# Designing a minibinder against an archaeal YbaK-like domain

A leucine on a loop marks this site, with other hydrophobic side chains nearby and several lysines and an arginine around them. The target is a YbaK/aminoacyl-tRNA synthetase-associated domain-containing protein from a Candidatus Woesearchaeota archaeon.

Target sequence: MTVHDDIIAVLDREGVDYTLLEHDHVHTSNDAAKVRGTKLEEAAKALVLEAKNDGERFVFMCVVNGHRRVDLKKVKLLIGTKNASLAHPDTVFERTGCKVGTVPPFPALLGLKGYADEAILEQEHVVFSAASHYKSVRMRSEDWLRVSGCTLAAIGKN

Starting 84-residue binder: MSKAEKIFYDLQEEVYQALYQSEDAASMKVDELENRIEDLDIDEDDEIYKELLDKIEKLSDNIENFFEGNKEEALKAIKELKNQ

Backbone model:
């Protein structure tokens, strides 16, 4: 069973309304809105980060809207670390089974701690990769937050 | 070469790699660079520090240019920062 299948199974089990979008290859997050035919602001970008806390490596997910960015200063304060960075692509694949650019914003499913920027609920809907360059899901943002396993936090900036 | 300069050159190469991932990846790498240099607590009047801040600003500007469609010009400008 693939990560894509696991996402769909979660959404179906939870009885949430969603739209599966099938589209041409998404090459970059910057072009994803155009390829999907959706608003940039509705994008939920799942970024896998890593930090080191007292000799122990911590890999976690941050989710921000398509028009916003992760604020590393806010993230460092939130998790109590001196350094945080984007995880190496090899680490992303090892921890999620997904290539960079296809990671869905479902940290609980992927076995990661996950944080969603508080501004994500300003959008009524979110759109994100369904663990594929060719498939995305659009659903209500409140439903996504409920089933994804994210914790709301102030982690974004413009 | 100072510690700040070493950090800049090391992370500038990682910015190059991040450009081919996404604008978020490239911008986050520049944020990491800024944070590491700030943590050194260098005198704000230090001339090398001022030069590095100017280079970092130019990195940020050219990341934006790259993703706005001016890729060749942006890559050239970023490469030239390594030689300054």
């Amino acid at each position: 069973m693939t990560v894509h299948d696991d996402i769909i199974a979660v959404l179906d089990r939870e009885g949430v309304d969603y739209t599966l979008l099938e589209h041409d290859h998404v090459h970059t997050s910057n072009d994803a809105a155009k390829v999907r035919g959706t608003k940039l602001e509705e994008a939920a970008k799942a970024l896998v980060l890593e930090a080191k806390n007292d000799g122990e490596r911590f890999v976690f997910m941050c989710v921000v809207n398509g028009h916003r960015r992760v604020d590393l200063k806010k993230v460092k304060l939130l998790i109590g670390t001196k350094n945080a960075s984007l995880a190496h692509p090899d680490t992303v694949f090892e921890r999620t089974g997904c290539k960079v650019g296809t990671v869905p914003p479902f940290p609980a499913l992927l076995g990661l701690k996950g944080y969603a920027d508080e501004a994500i609920l300003e959008q009524e809907h979110v759109v994100f990769s369904a663990a594929s360059h060719y498939k995305s899901v659009r659903m209500r943002s409140e439903d996504w937050l409920r089933v994804s396993g994210c914790t709301l936090a102030a982690i974004g900036k413009n | 070469m100072s510690k700040a300069e070493k950090i800049f050159y090391d992370l500038q190469e990682e910015v190059y790699q991040a450009l081919y991932q996404s604008e978020d990846a490239a911008s986050m790498k520049v944020d990491e660079l800024e944070n590491r240099i700030e943590d050194l607590d260098i005198d704000e009047d230090d001339e090398i520090y001022k030069e590095l801040l100017d280079k970092i600003e130019k990195l940020s500007d050219n990341i934006e240019n790259f993703f706005e469609g001016n890729k060749e010009e942006a890559l050239k400008a970023i490469k030239e920062l390594k030689n300054q």

All structures and binding effects here came from computational prediction, and none was measured.

The binder initially lay with its second helix across the site. Its Met28 sat among hydrophobic target residues, while its Glu23, Asp24, Asp31 and Glu38 paired with the target's Arg69, Lys45, Lys157 and Lys73, respectively. Each step made one or more substitutions in the running best binder.

## Step 1: Asp24Glu

Asp24, on helix 2, formed a salt bridge with target Lys45 and packed against it and Leu47. With glutamate, computed binding went down, so the substitution was dropped. The salt bridge survived and a hydrogen bond to target Ser29 appeared, so the contacts offered no clear explanation. The extra length may have fitted less well.

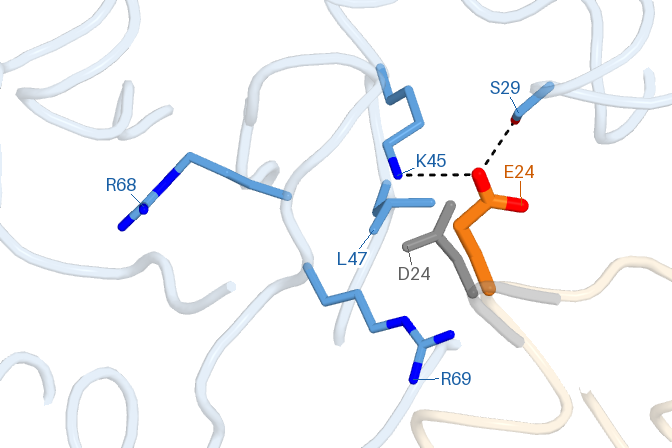
Asp24Glu near target Ser29, Lys45 and Leu47, with the old side chain gray, the new one orange and target residues blue. Throughout, dashed lines are the polar contacts of just the one model drawn; the text goes by what most predictions agree on, which may be fewer bonds.

## Step 2: Lys29Arg

The binder's Lys29, on helix 2, had no lasting contact with the target. Arginine gave a better predicted binder, which became the running best. It packed against target Leu86 and hydrogen-bonded to its backbone, although binder Asp24 lost touch with target Leu47. The charge was unchanged, so the guanidinium group's reach and hydrogen-bond donors probably made the difference.

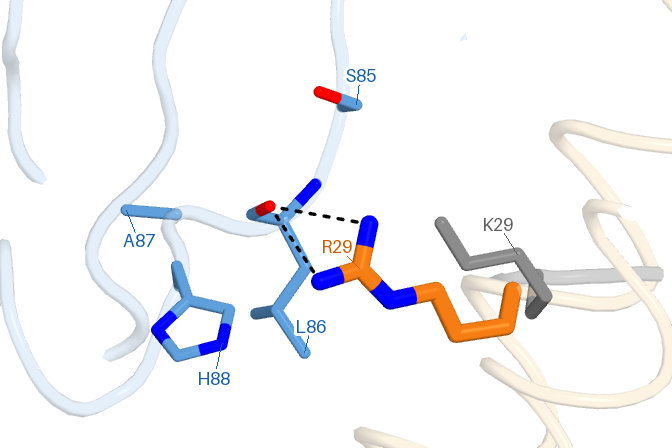
Lys29Arg beside target Ser85, Leu86, Ala87 and His88.

## Step 3: Glu73Asp

The binder's Glu73 sat on helix 4, off the interface. Shortening it left predicted affinity about the same, and the running best stood. Aspartate made no steady contact either, while binder Gln21 shifted from target Val100 to Pro89.

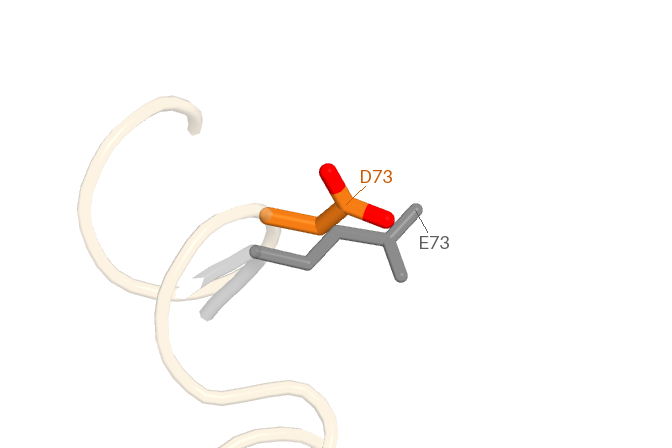
Glu73Asp, with no target residue close enough to draw.

## Step 4: Glu38Met

Glu38, farther along helix 2, made a salt bridge with target Lys73. Methionine was computed to be unfavorable and was discarded. It found no stable partner, and the lost charge pair likely outweighed a new hydrogen bond from binder Ser27 to target Arg69.

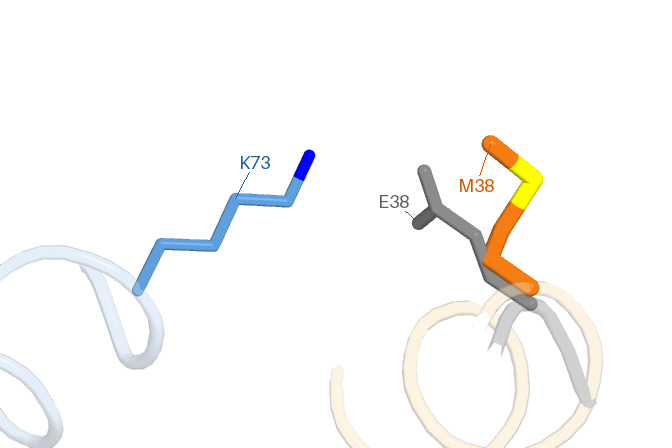
Glu38Met opposite target Lys73.

## Step 5: Glu32Asp

Glu32, in the middle of helix 2, rested against target Ser85. Predicted affinity fell sharply with aspartate, so glutamate stayed. The shorter acid only grazed the target, and binder Arg29 stopped packing on target Leu86. Reach seemed to matter here, since the charge was the same.

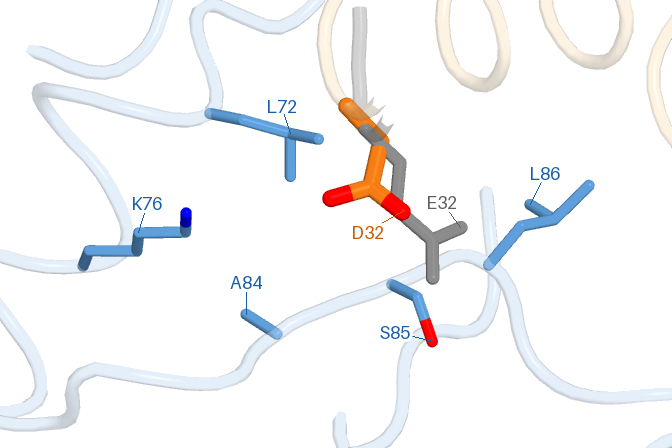
Glu32Asp near target Leu72, Lys76, Ser85 and Leu86.

## Step 6: Ser27Leu, Met28Phe, Glu68Lys and Ala77Gly

On helix 2, Ser27 lightly touched target Arg69, and Met28 packed against target Leu49, Val70, Leu72 and Leu86. Glu68 on helix 3 and Ala77 on helix 4 had no steady contacts. Computed binding went up, and all four substitutions entered the running best.

Phe28 kept methionine's partners and added target Leu47 and Ser85, while Leu27 packed along Arg69. Binder Lys68 and Gly77 remained off the interface. Elsewhere, binder Asp31 replaced Glu23 as the salt-bridge partner of Arg69, Ala25 met Leu86, and Glu32 hydrogen-bonded to the Leu86 backbone. Binder Asn35 lost contact with target Lys73. Fuller hydrophobic packing is a plausible cause of the gain, but no substitution was tested alone.

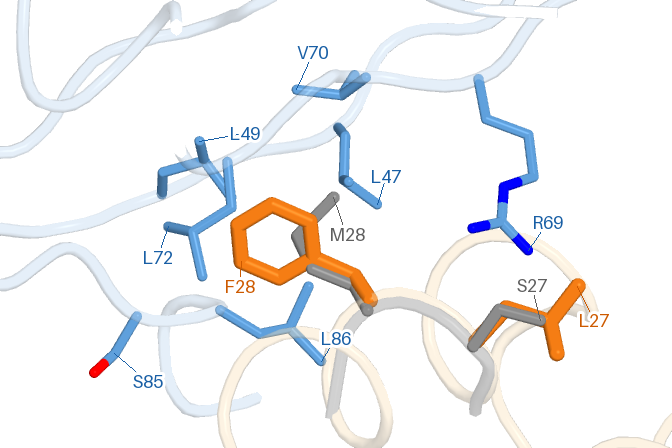
Met28Phe and Ser27Leu among target Leu47, Leu49, Arg69, Val70, Leu72 and Leu86.

## Step 7: Asp24Phe

Asp24 still held its salt bridge to target Lys45. Phenylalanine made a much poorer predicted binder and was rejected. The complex could not be modelled with confidence, but a bulky neutral ring would be a poor partner for that lysine's charge.

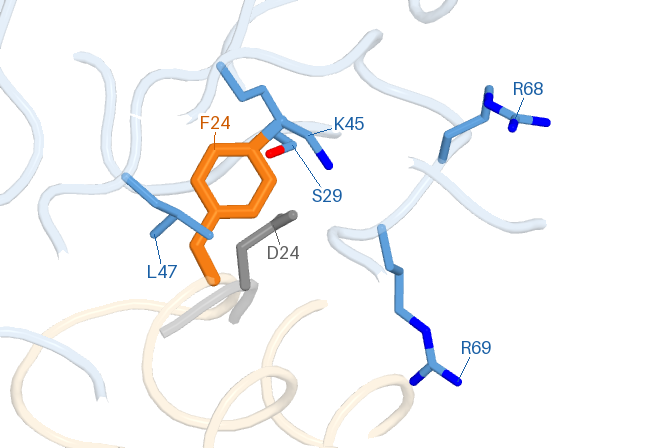
Asp24Phe near target Lys45, Leu47 and Arg69.

## Step 8: Arg29Phe

Arg29 engaged target Leu86 through packing and a backbone hydrogen bond. The swap was computed to be strongly unfavorable, and arginine remained. The ring merely brushed Leu86, and binder Glu32 also lost its bond to that backbone. Phenylalanine's side chain has no hydrogen-bond donor, which probably counted against it.

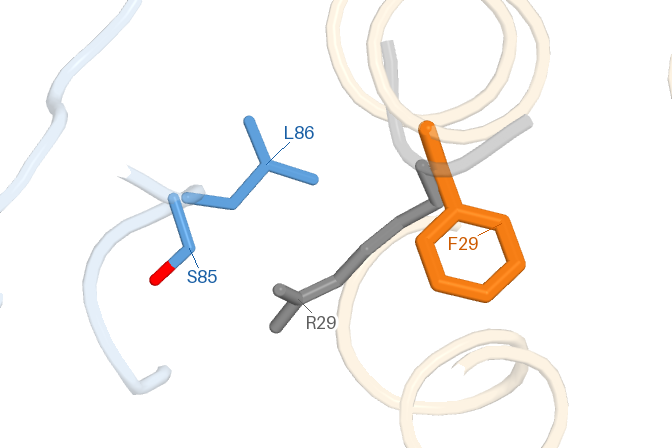
Arg29Phe beside target Ser85 and Leu86.

## Step 9: Asp24Asn

This substitution kept the size of Asp24, the partner of target Lys45, while removing its charge. Computed binding went down steeply, leaving the running best unchanged. Asparagine bonded to the backbone of target Val70 instead, and binder Arg29 lost its hydrogen bond to Leu86. The charge itself therefore appeared important.

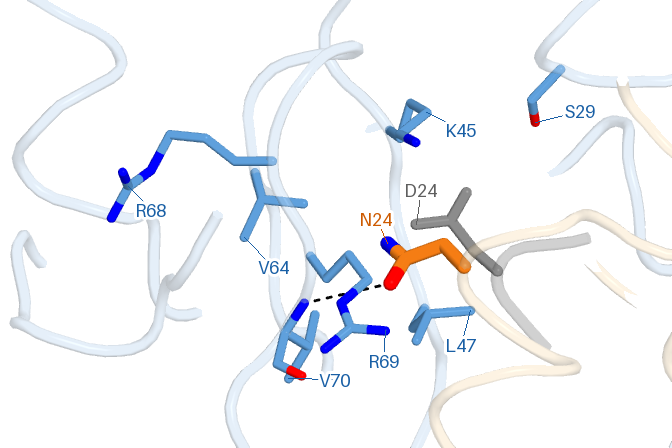
Asp24Asn near target Lys45, Leu47 and Val70.

## Step 10: Asp24His, Asn35Pro, Arg36Met and Phe67Pro

On helix 2, Asp24 paired with target Lys45, Asn35 packed on target Leu72, and Arg36 skimmed target Asn83. Phe67, on helix 3, lay against target Thr28. Predicted affinity fell a long way, and none of the four was kept.

His24 bonded to the backbones of target Gly66 and Arg68 but made no salt bridge. Both prolines touched the target only faintly, and Met36 had no steady contact. The missing charge and two prolines within helices could each have contributed.

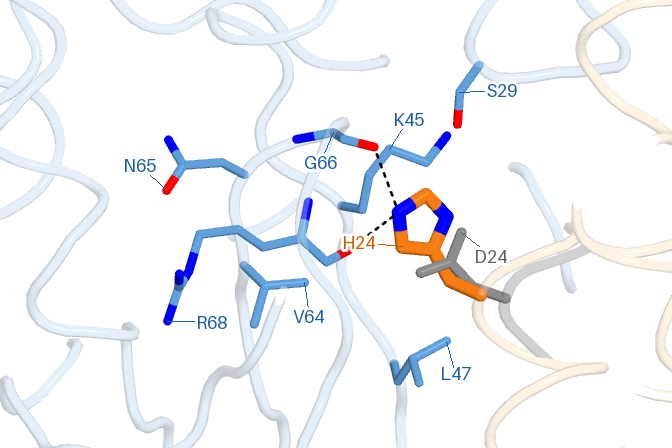
Asp24His near target Lys45, Gly66 and Arg68.

## Step 11: Arg36Lys

Arg36 had only marginal contact with target Asn83. Computed binding was essentially unchanged with lysine, which was not carried forward. It made no steady contact, suggesting that this edge position contributed little.

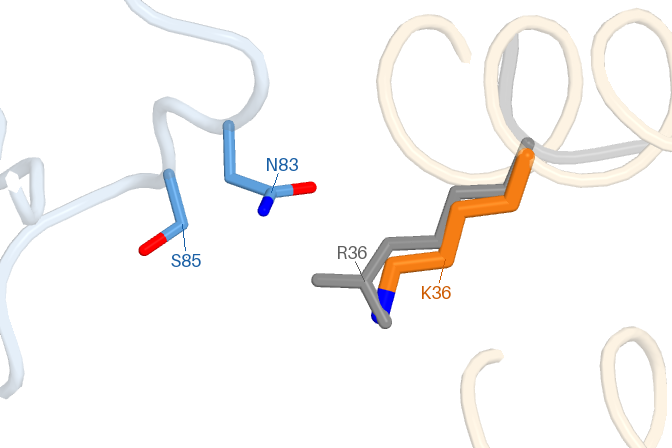
Arg36Lys near target Asn83 and Ser85.

## Step 12: Ala25Ile

Ala25, on helix 2, was tucked against target Leu86. The isoleucine variant was a far poorer predicted binder and was set aside. It still touched Leu86, but binder Arg29 lost its hydrogen bond there and binder Gln21 left target Val100. The branched side chain may have pushed the helix out of position.

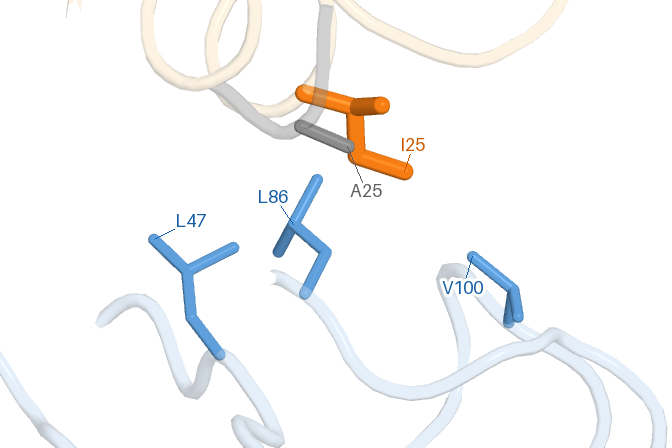
Ala25Ile among target Leu47, Leu86 and Val100.

## Step 13: Phe67Leu

Phe67 reached from helix 3 to target Thr28. Leucine was computed to be highly unfavorable, so phenylalanine was retained. A backbone hydrogen bond with target Asn30 replaced the packing, and the bond from binder Arg29 to Leu86 disappeared. The broad ring may have helped to seat the binder.

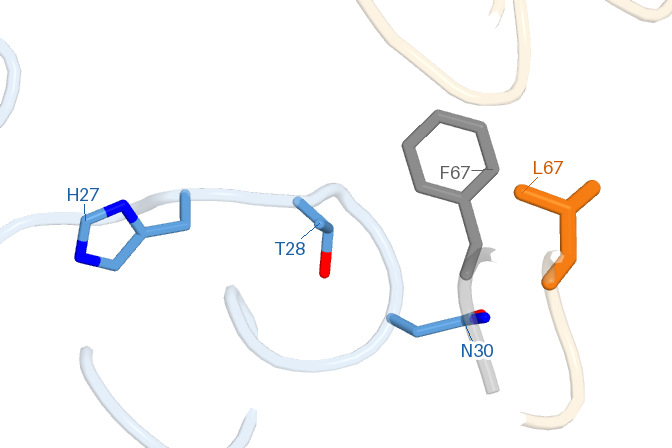
Phe67Leu near target His27, Thr28 and Asn30.

## Step 14: Phe28Pro

Phe28 filled the hydrophobic patch around target Leu47, Leu49, Val70, Leu72 and Leu86. With proline, predicted affinity fell drastically, and the variant was dropped. No reliable binding arrangement emerged. Proline would be expected both to leave the patch unfilled and to distort helix 2.

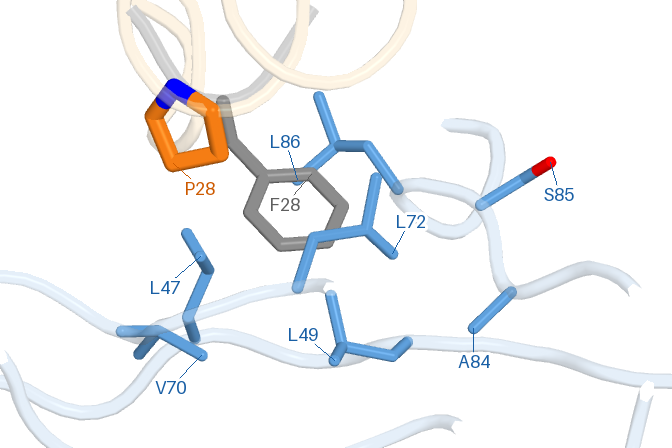
Phe28Pro, laid onto the earlier design's pose, among target Leu47, Leu49, Val70, Leu72 and Leu86.

## Step 15: Asn35Lys

Asn35 leaned on target Leu72. Lysine sent computed binding far down and was not adopted. The binder's placement became uncertain, so any reason is tentative, but the nearby target Lys73 and Lys76 could have repelled another positive charge.

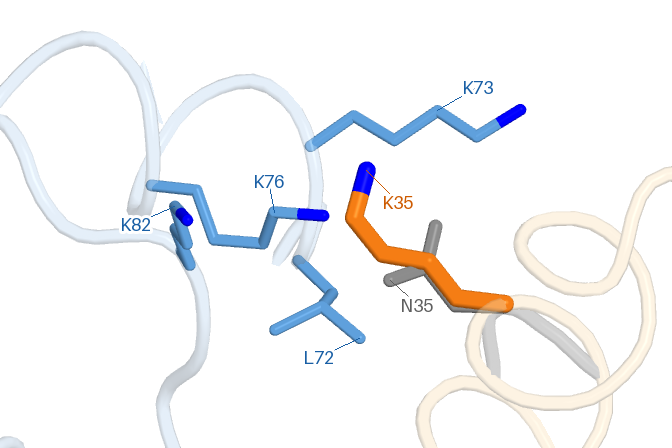
Asn35Lys, laid onto the earlier design's pose, near target Leu72, Lys73 and Lys76.

## Step 16: Ala18Lys, Arg29Met, Asn35Ile and Phe67Ala

Ala18, on helix 1, just reached target Leu86, whose backbone Arg29 bonded to. Asn35 and Phe67 packed on target Leu72 and Thr28, respectively. The combination was a much poorer predicted binder, and the running best stood.

Binder Lys18 and Met29 made no steady contacts, Ile35 packed on target Leu72 and Lys73, and Ala67 made only a backbone bond to target Asn30. Binder Ala25 and Glu32 also let go of the Leu86 loop. That loosening may explain the result, though it cannot be assigned to one substitution.

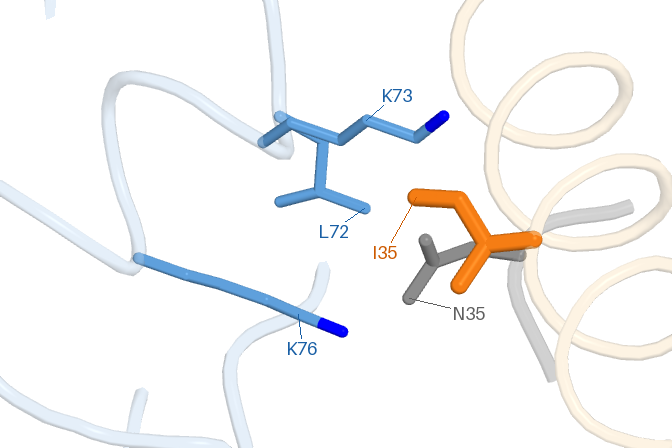
Asn35Ile beside target Leu72, Lys73 and Lys76.

## Step 17: Glu32Asn

Glu32 packed on target Ser85 and hydrogen-bonded to the Leu86 backbone. Predicted affinity fell heavily with asparagine, so it was discarded. There was no trustworthy model of the complex. Like aspartate, asparagine was probably too short, and it also lacked the charge.

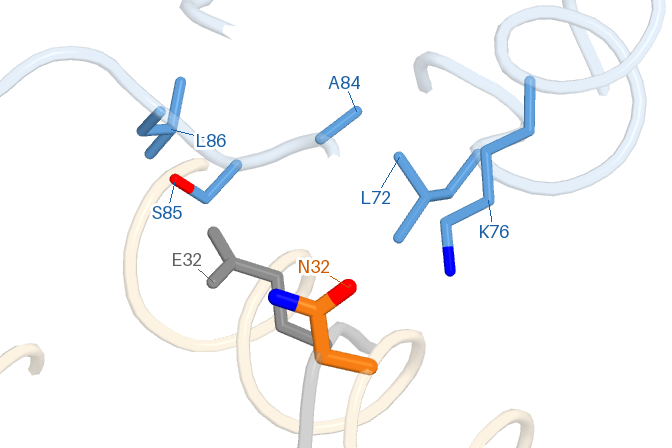
Glu32Asn near target Lys76, Ser85 and Leu86.

## Step 18: Asn35Asp

Here Asn35, still resting on target Leu72, was exchanged for an acid of similar size. Predicted affinity rose, and this became the running best. Asp35 kept the Leu72 contact and added packing and a salt bridge with target Lys76. Charge matching is the likely reason, consistent with the opposite result for lysine.

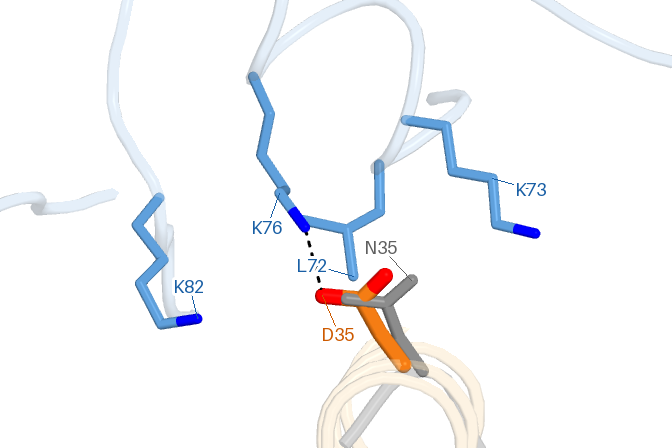
Asn35Asp beside target Leu72, Lys73 and Lys76.

## What this target wants from a binder

The best design came from step 18 and carried Ser27Leu, Met28Phe, Lys29Arg, Asn35Asp, Glu68Lys and Ala77Gly. It was a far better predicted binder than the start, with a confidently modelled interface.

Final sequence: MSKAEKIFYDLQEEVYQALYQSEDAALFRVDELEDRIEDLDIDEDDEIYKELLDKIEKLSDNIENFFKGNKEEALKGIKELKNQ

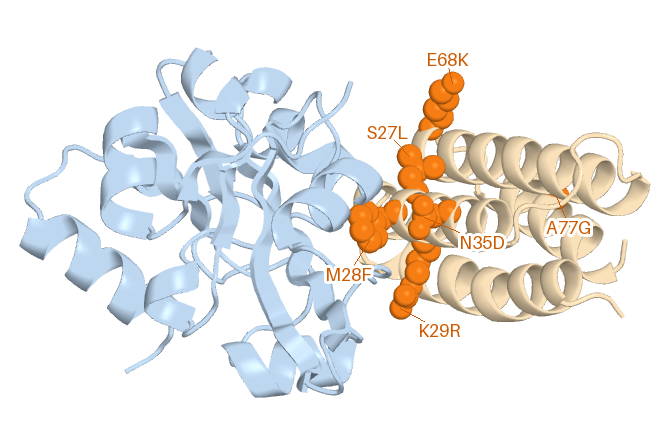
The final complex, with the target pale blue, the binder pale orange and side chains that differ from the start as orange spheres.

The predictions favored a helix with a large hydrophobic side chain at binder position 28, covering target Leu47, Leu49, Val70, Leu72 and Leu86. Phenylalanine there and leucine at 27, against target Arg69, fitted well, although they arrived as part of a group.

Around that center, the models preferred acids facing the target's basic residues: Asp24 for Lys45, Asp35 for Lys76 and Glu38 for Lys73. Binder Asp31 also paired with target Arg69 and Lys157, but was never varied. At the target's Leu86 loop, they favored a small residue at binder position 25, with Arg29 and Glu32 reaching the backbone. Binder Phe67 added an aromatic contact with target Thr28.

The predictions argued against lengthening or neutralizing Asp24, removing the charge at 38, shortening Glu32, enlarging Ala25, and replacing Arg29 with a hydrophobic residue or Phe67 with a smaller one. They also disfavored a positive charge at 35 and proline in the binding helix. Conservative swaps at binder positions 36 and 73 made little computed difference.